# Editing a helical minibinder against A-type ATP synthase subunit E

A tryptophan, the only one in the target sequence, sat on a helix at the site we are going to explore. The target was A-type ATP synthase subunit E from Saccharolobus solfataricus, and facing it was a minibinder of 65 residues. Nothing was measured at the bench: every structure and every effect on binding was a model's prediction.

The target: MDFEQLLDKSLNKVREEIKTELSKSLDEAIKLLNEGHNKIVQEYSQRINELIVKTKEEIEGEKARLEVENKRTLLVEKEYWINKVYERVLGKIGEVVKTKEYKDAIENIISKEIKEIREEKVTIYCSPNDKLMIEKIVGNNKNVTVKTDEKMLGGIKIYFERSGLTRDFSLKLILDQVFDSMRGKISDMLFGGK

The starting binder: MSEKEKKRKERLIFLLVILIILTLIFILWKRSMSDDEDEEEFEEEVKEFQDEMFEIVQEAFEKED

Predicted complex (target, then binder):
Amino acid sequence: MDFEQLLDKSLNKVREEIKTELSKSLDEAIKLLNEGHNKIVQEYSQRINELIVKTKEEIEGEKARLEVENKRTLLVEKEYWINKVYERVLGKIGEVVKTKEYKDAIENIISKEIKEIREEKVTIYCSPNDKLMIEKIVGNNKNVTVKTDEKMLGGIKIYFERSGLTRDFSLKLILDQVFDSMRGKISDMLFGGK
Amino acid sequence: MSEKEKKRKERLIFLLVILIILTLIFILWKRSMSDDEDEEEFEEEVKEFQDEMFEIVQEAFEKED
Repeated sequence: MDFEQLLDKSLNKVREEIKTELSKSLDEAIKLLNEGHNKIVQEYSQRINELIVKTKEEIEGEKARLEVENKRTLLVEKEYWINKVYERVLGKIGEVVKTKEYKDAIENIISKEIKEIREEKVTIYCSPNDKLMIEKIVGNNKNVTVKTDEKMLGGIKIYFERSGLTRDFSLKLILDQVFDSMRGKISDMLFGGK
Repeated sequence: MSEKEKKRKERLIFLLVILIILTLIFILWKRSMSDDEDEEEFEEEVKEFQDEMFEIVQEAFEKED
């Protein structure tokens, strides 16, 4: 009667020992897999973070490069529009020199500057288009010589031969002075104060 | 740049060209009639003329919008 019970108890004890050893081996295997997984995840996370940092640095460098290029492009465009205003005024000079106001101003300047000269010879430089008008204003004055300068757009230059002084009433000079004085306001109106 | 902005800028350029031409004639006229003794007064009169002309151009440009 105790023989079969003794066998059953011994078999159950062996089964429980085998079950315990299998459970330990399984737990060790799971632990090794989890440690391996966590190590791989950590390594790839570090590599991903390094790529993110590198990419951000490249983007910031490219952004800075683009900002410099955009500023240069805006400056070139601003100069184009400002110069366009200047060039169009130059194109209108031919109409200015035909006005009564221009002709009267030139006559008054010549009369005023020559009136103070008694013995000094002067040379008046003018555009080819103004030569006849200026010769009429000067008349038969022996102390005055009229010469043309093909580079002049209008106005006159008066050279006083004794003193070596030149008085410049050229339209080019006046225009350049006016344009330089107004350049800031012209830019502000064209581009809104940038 | 849109066609609308280009057209608006061309209109402003036209007004500025007229302003500069009027200032040029004004300066030539003042030099023809004035003694050369007071350069400071001359520069002040030119500045006043320019300021008045800029105001007129700005009003004309805004009015056409």

A script chose the edits, all of them in the binder. Each mutant was built from the best design so far, which I will call the reference, and then compared with it.

## 1. M33->Q and Q58->E

Applied to the starting binder, M33->Q and Q58->E were predicted to be neutral for binding. On the second helix, E58 formed a salt bridge with target K185, while on the first, Q33 made a backbone hydrogen bond to target K112. But binder D51, R31 and S34 lost their bonds to those same partners, which suggested a simple exchange. The reference stood.

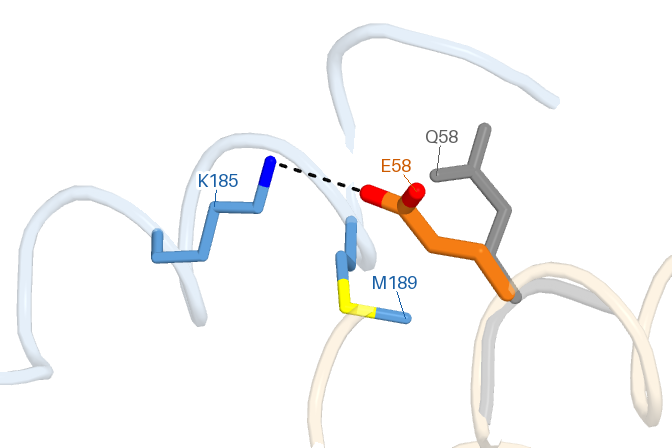
Q58->E beside target K185 and M189, with the old side chain gray, the new one orange and target residues blue. Only one of the repeated predictions is pictured each time, with dashes for its possible hydrogen bonds; some don't hold up in repeat predictions, and the text doesn't count them.

## 2. K9->L, I13->V and R31->Y

The K9->L, I13->V and R31->Y changes seemed to do nothing for predicted binding. Early in the first helix, L9 kept target W81 and added L190 and F191, while V13 covered much the same patch as isoleucine. Y31 extended its packing from target F169 to I109 and I174. Despite the extra hydrophobic contact, the edits were not kept.

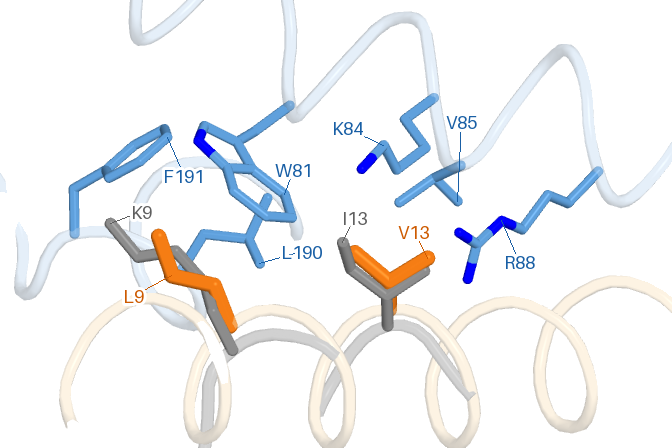
I13->V and K9->L among target W81, V85, R88, L190 and F191.

## 3. K9->I and S32->V

Next came K9->I and S32->V, and this mutant was predicted to bind about as strongly as the reference, which stayed. Isoleucine lay against target W81 just as lysine had; remember that much of a lysine side chain is hydrocarbon. Late in the first helix, V32 kept target A105 and traded I109 for D104.

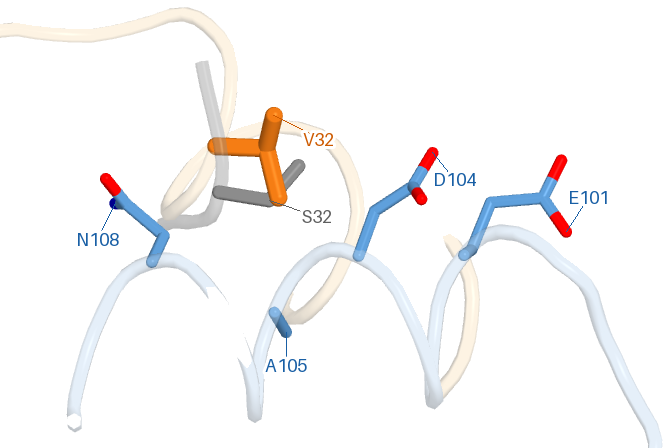
S32->V near target D104, A105 and N108, with the old binder laid onto the new pose.

## 4. W29->Y and M33->Q

Now, when it came to W29->Y and M33->Q, modelled binding stayed about where it was. Both positions only grazed the target before and after, around its A105 and N108, so probably little was at stake. Neither edit was retained.

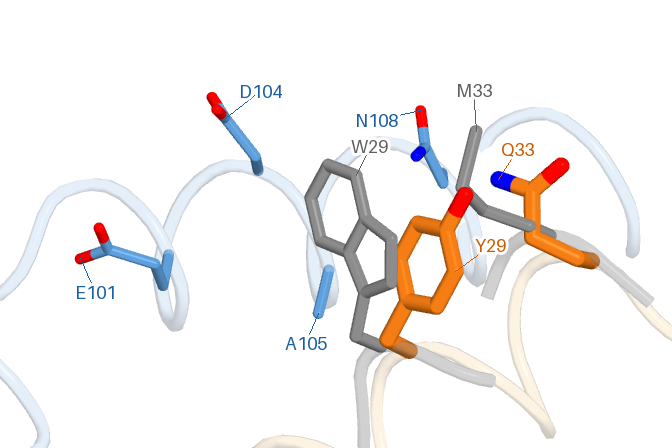
W29->Y and M33->Q opposite target E101, D104, A105 and N108.

## 5. L16->I, L24->F and W29->F

Together, L16->I, L24->F and W29->F were predicted to be highly detrimental, and were discarded. Binder L24 had rested on target I174 and L175; phenylalanine also reached I93, V96 and L171. I16 added target M189, and F29 made no lasting contact. Farther away, binder M1 and K9 let go of target W81. Perhaps the ring at 24 shifted the helix, though no edit was isolated.

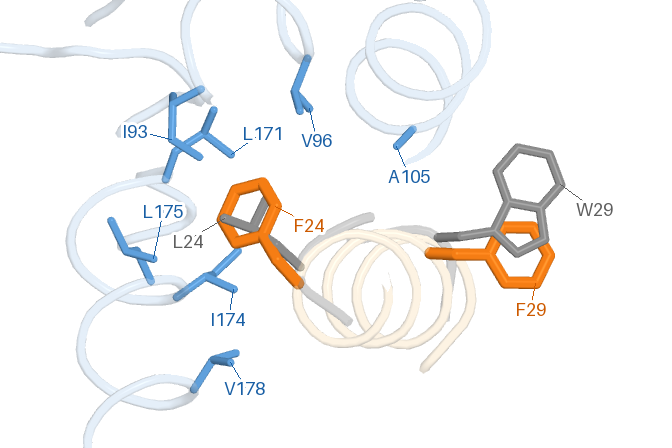
L24->F and W29->F with target I93, V96, A105, L171, I174 and L175.

## 6. F14->E and S32->G

The F14->E and S32->G changes seemed to help predicted binding, and this mutant became the reference. F14 had had no steady partner, whereas glutamate brushed target R88, whose charge complements it. Glycine gave up serine's packing on target A105 and I109, while binder L16, V17 and I21 gained target V85, K92 and V96, respectively. Either edit may have let the first helix settle better.

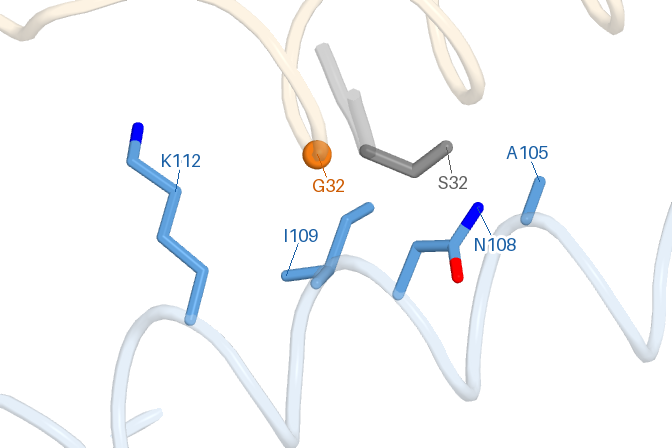
S32->G beside target A105, N108, I109 and K112.

## 7. R31->E and Q50->M

With R31->E and Q50->M, the binder was expected to bind about as well as the new reference, which held. Despite the charge reversal, E31 kept its packing on target I109 and F169 and its backbone hydrogen bond to K112, none of which requires a positive charge. On the second helix, M50 leaned on target M182 as glutamine had.

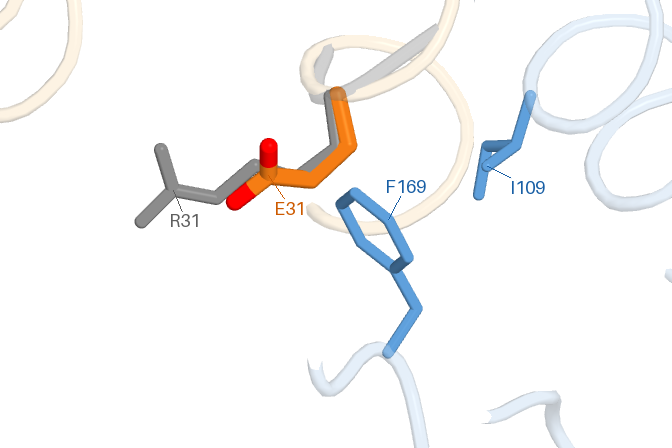
R31->E against target I109 and F169.

## 8. T23->Y, G32->L and D36->E

As for T23->Y, G32->L and D36->E, computed binding got far worse, and the edits were dropped. Y23 added target M182 to V178, but binder I20 lost M182. L32 pressed on target D104 and N108 where glycine had only skimmed the surface. In the loop, E36 lost aspartate's salt bridges to target K112 and R167. Added bulk, lost charge pairing or both could have been responsible.

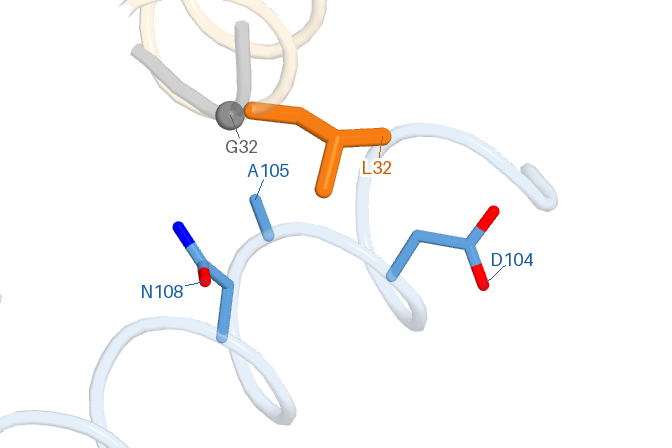
G32->L near target D104, A105 and N108, with the old binder laid onto the new pose.

## 9. V17->A and L24->I

Applied to the reference, V17->A and L24->I were predicted to be slightly beneficial, and both were carried forward. A17 kept target K92 and exchanged V89 for R88; I24 held target I174 and L175 but released V178. Now notice binder E14, which formed salt bridges with target R88 and K92. A smaller neighbour one turn away may have given it room.

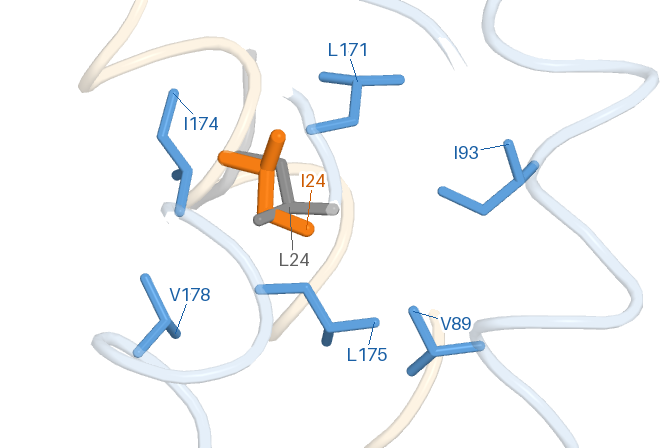
L24->I among target V89, I93, L171, I174, L175 and V178.

## 10. I13->V, R31->E and S34->P

The I13->V, R31->E and S34->P changes seemed to hurt in the prediction, and were set aside. V13 and E31 kept their predecessors' partners. In the loop, however, serine's backbone hydrogen bond to target K112 disappeared. Proline restricts the backbone and has no amide hydrogen, which made it a plausible suspect.

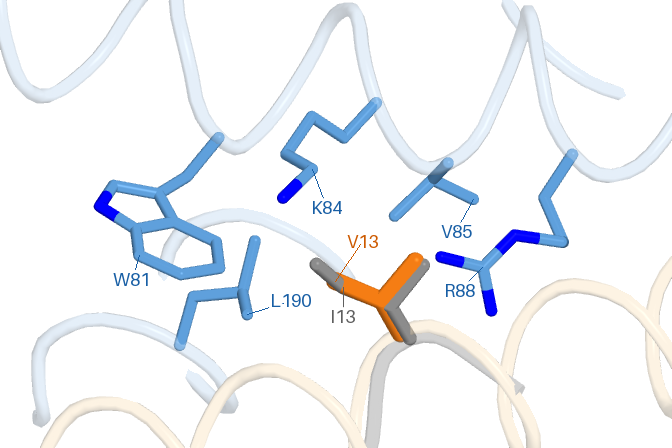
I13->V facing target W81, K84, V85 and R88.

## 11. L19->Y and I27->Y

The mutant carrying L19->Y and I27->Y was predicted to bind about as strongly as the reference. Y19 stayed on target M182, and Y27 stayed on target I174 while adding a hydrogen bond to Q177. Binder F54, meanwhile, lost target M182. There was apparently room for both rings, but neither was kept.

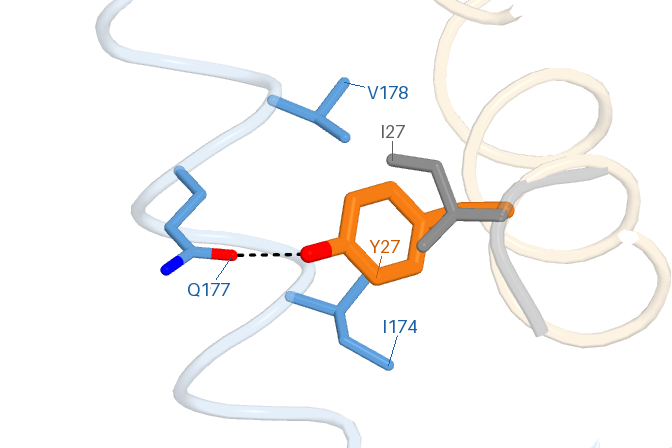
I27->Y beside target I174, Q177 and V178.

## 12. I20->F and L28->D

When it came to I20->F and L28->D, predicted binding fell sharply, and the reference stayed. F20 spread beyond target V89 and M182 to L175, V178, F179 and I186. D28 lost target Y102 and put a charge against hydrophobic I174, while binder R31 lost target I109 and K112. Stripping water from a carboxylate is costly, so I would suspect the aspartate, although the ring may also have crowded the interface.

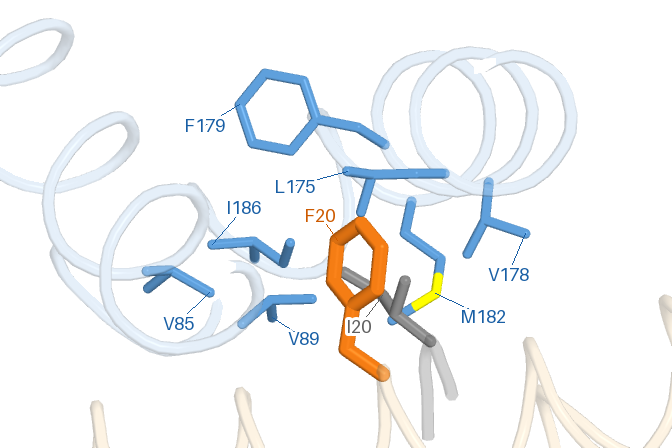
I20->F surrounded by target V89, L175, V178, F179, M182 and I186.

## 13. Q50->V and D51->Y

On the second helix, Q50->V and D51->Y were predicted to be neutral, and were not adopted. Valine lost glutamine's hydrogen bond to target S181 and most of its contact with M182; tyrosine lost aspartate's salt bridge to target K185. Those polar links seemed dispensable, perhaps because water competes for them.

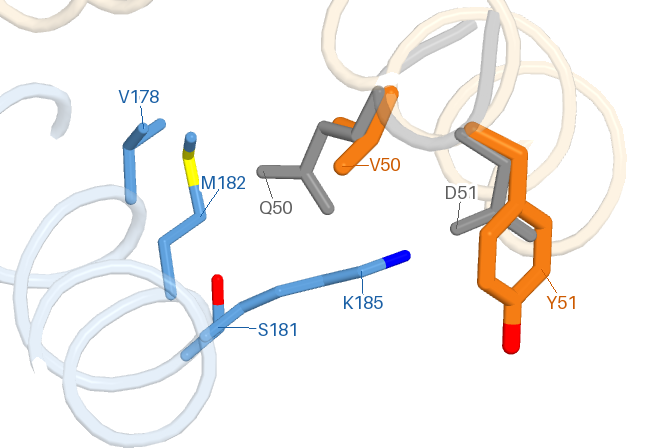
Q50->V and D51->Y near target V178, S181, M182 and K185.

## 14. L16->F and I24->L

The L16->F and I24->L changes seemed to weaken modelled binding, so both were dropped. F16 kept target V85 and I186 but traded L190 for M189, and binder Q50, F54 and V57 lost packing on target M182 or M189. L24 touched the same partners as isoleucine. The ring may have displaced the second helix, though undoing the earlier edit at 24 could have contributed.

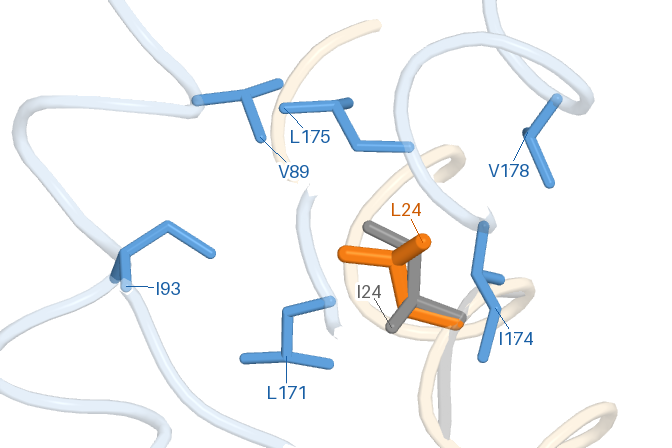
I24->L with target V89, I93, L171, I174, L175 and V178.

## 15. I13->V, T23->I and R31->E

With I13->V, T23->I and R31->E, the binder was computed to bind more weakly than the reference, which remained. Again, V13 and E31 preserved the old contacts. I23 reached beyond target V178 to M182, while binder L19 and I20 both lost that methionine. The larger side chain may have gained its contact at its neighbours' expense.

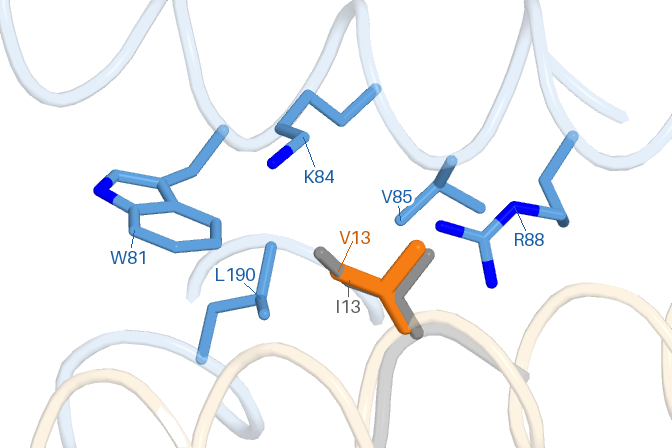
I13->V alongside target W81, K84, V85, R88 and L190.

## 16. I13->V, R31->E and Q50->M

Turning to I13->V, R31->E and Q50->M, predicted binding hardly moved, and nothing was carried forward. M50 kept target M182 without the hydrogen bond to S181, and the other two positions kept their partners. This pointed toward P34 and I23 as the liabilities in mutants 10 and 15, unless methionine was masking a cost of the shared edits.

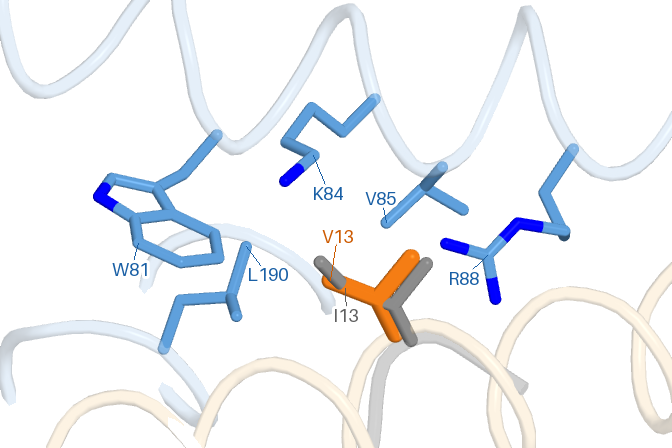
I13->V next to target W81, K84, V85 and R88.

## 17. L19->A, M33->Q and Q50->M

In combination, L19->A, M33->Q and Q50->M were predicted to be beneficial, giving a new reference. A19 withdrew from target M182, and Q33 stayed peripheral. M50 gave up the hydrogen bond to target S181 and lay across V178, S181 and M182, while binder I20 gained target F179. The edits at 33 and 50 had appeared only in neutral mutants, so trimming residue 19 may have made space for methionine, though it was never tried alone.

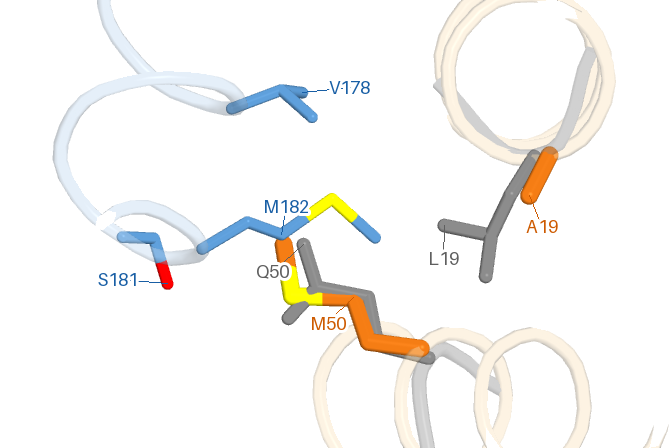
Q50->M and L19->A around target V178, S181 and M182.

## 18. L16->M and D38->S

The L16->M and D38->S changes seemed to make no difference to computed binding, and were left behind. M16 added target I186 and M189 to V85 and L190, but binder I20 and T23 lost target M182, possibly cancelling the gain. Loop residue 38 had no lasting contact in either form.

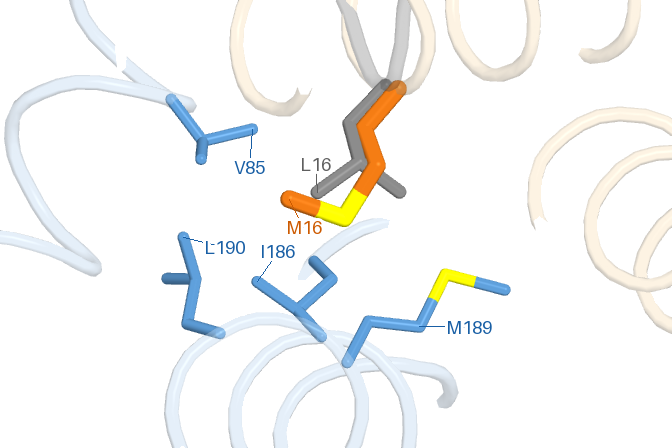
L16->M among target V85, I186, M189 and L190.

## 19. A17->E and W29->L

The mutant with A17->E and W29->L was predicted to bind about as strongly as the reference, and did not replace it. L29 settled on target E101 and A105, where tryptophan had made only glancing contact. E17 added salt bridges to target R88 and K92, but binder E14 lost both and binder E10 lost its bridge to R88. The new glutamate apparently just took over existing partners.

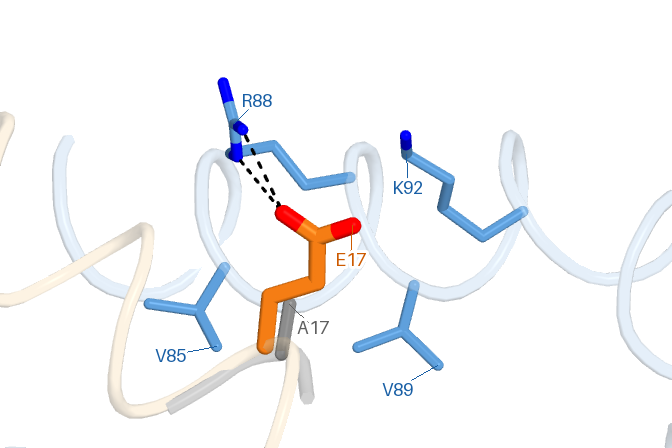
A17->E facing target V85, R88, V89 and K92.

## What this target wanted from a binder

The best design overall was mutant 17, predicted to bind far better than the start. It carried F14->E, V17->A, L19->A, L24->I, S32->G, M33->Q and Q50->M.

Its sequence: MSEKEKKRKERLIELLAIAIILTIIFILWKRGQSDDEDEEEFEEEVKEFMDEMFEIVQEAFEKED

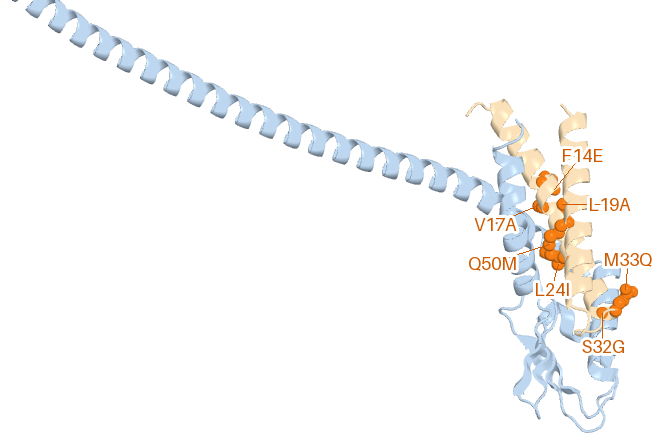
The final complex, with the target pale blue, the binder pale orange and side chains that differ from the start as orange spheres.

In this confidently modelled interface, the predictions favored an aliphatic stripe along the binder's first helix: I13 on target W81 and V85, L16 on V85 and L190, I20 on V89, F179 and M182, I21 on V96, I24 on I174 and L175, and L28 on Y102 and L171. From the second helix, hydrophobic M50, F54 and V57 covered the target's face from V178 to M189.

Around that core, they favored acidic binder residues at 10 and 14, facing target K84, R88 and K92, and backbone hydrogen bonds from 31 and 34 to target K112. Small residues at binder positions 17, 19 and 32 each accompanied an improvement, though larger ones were sometimes tolerated.

As for what to avoid, the predictions disfavored mutants with phenylalanine at 16, 20 or 24, aspartate at 28, larger residues at 23, or loop edits that broke the links to target K112. Because edits always came in groups, each attribution remained an inference. Overall, extra contacts often bought nothing, and the predictions favored side chains that fitted while leaving their neighbours room.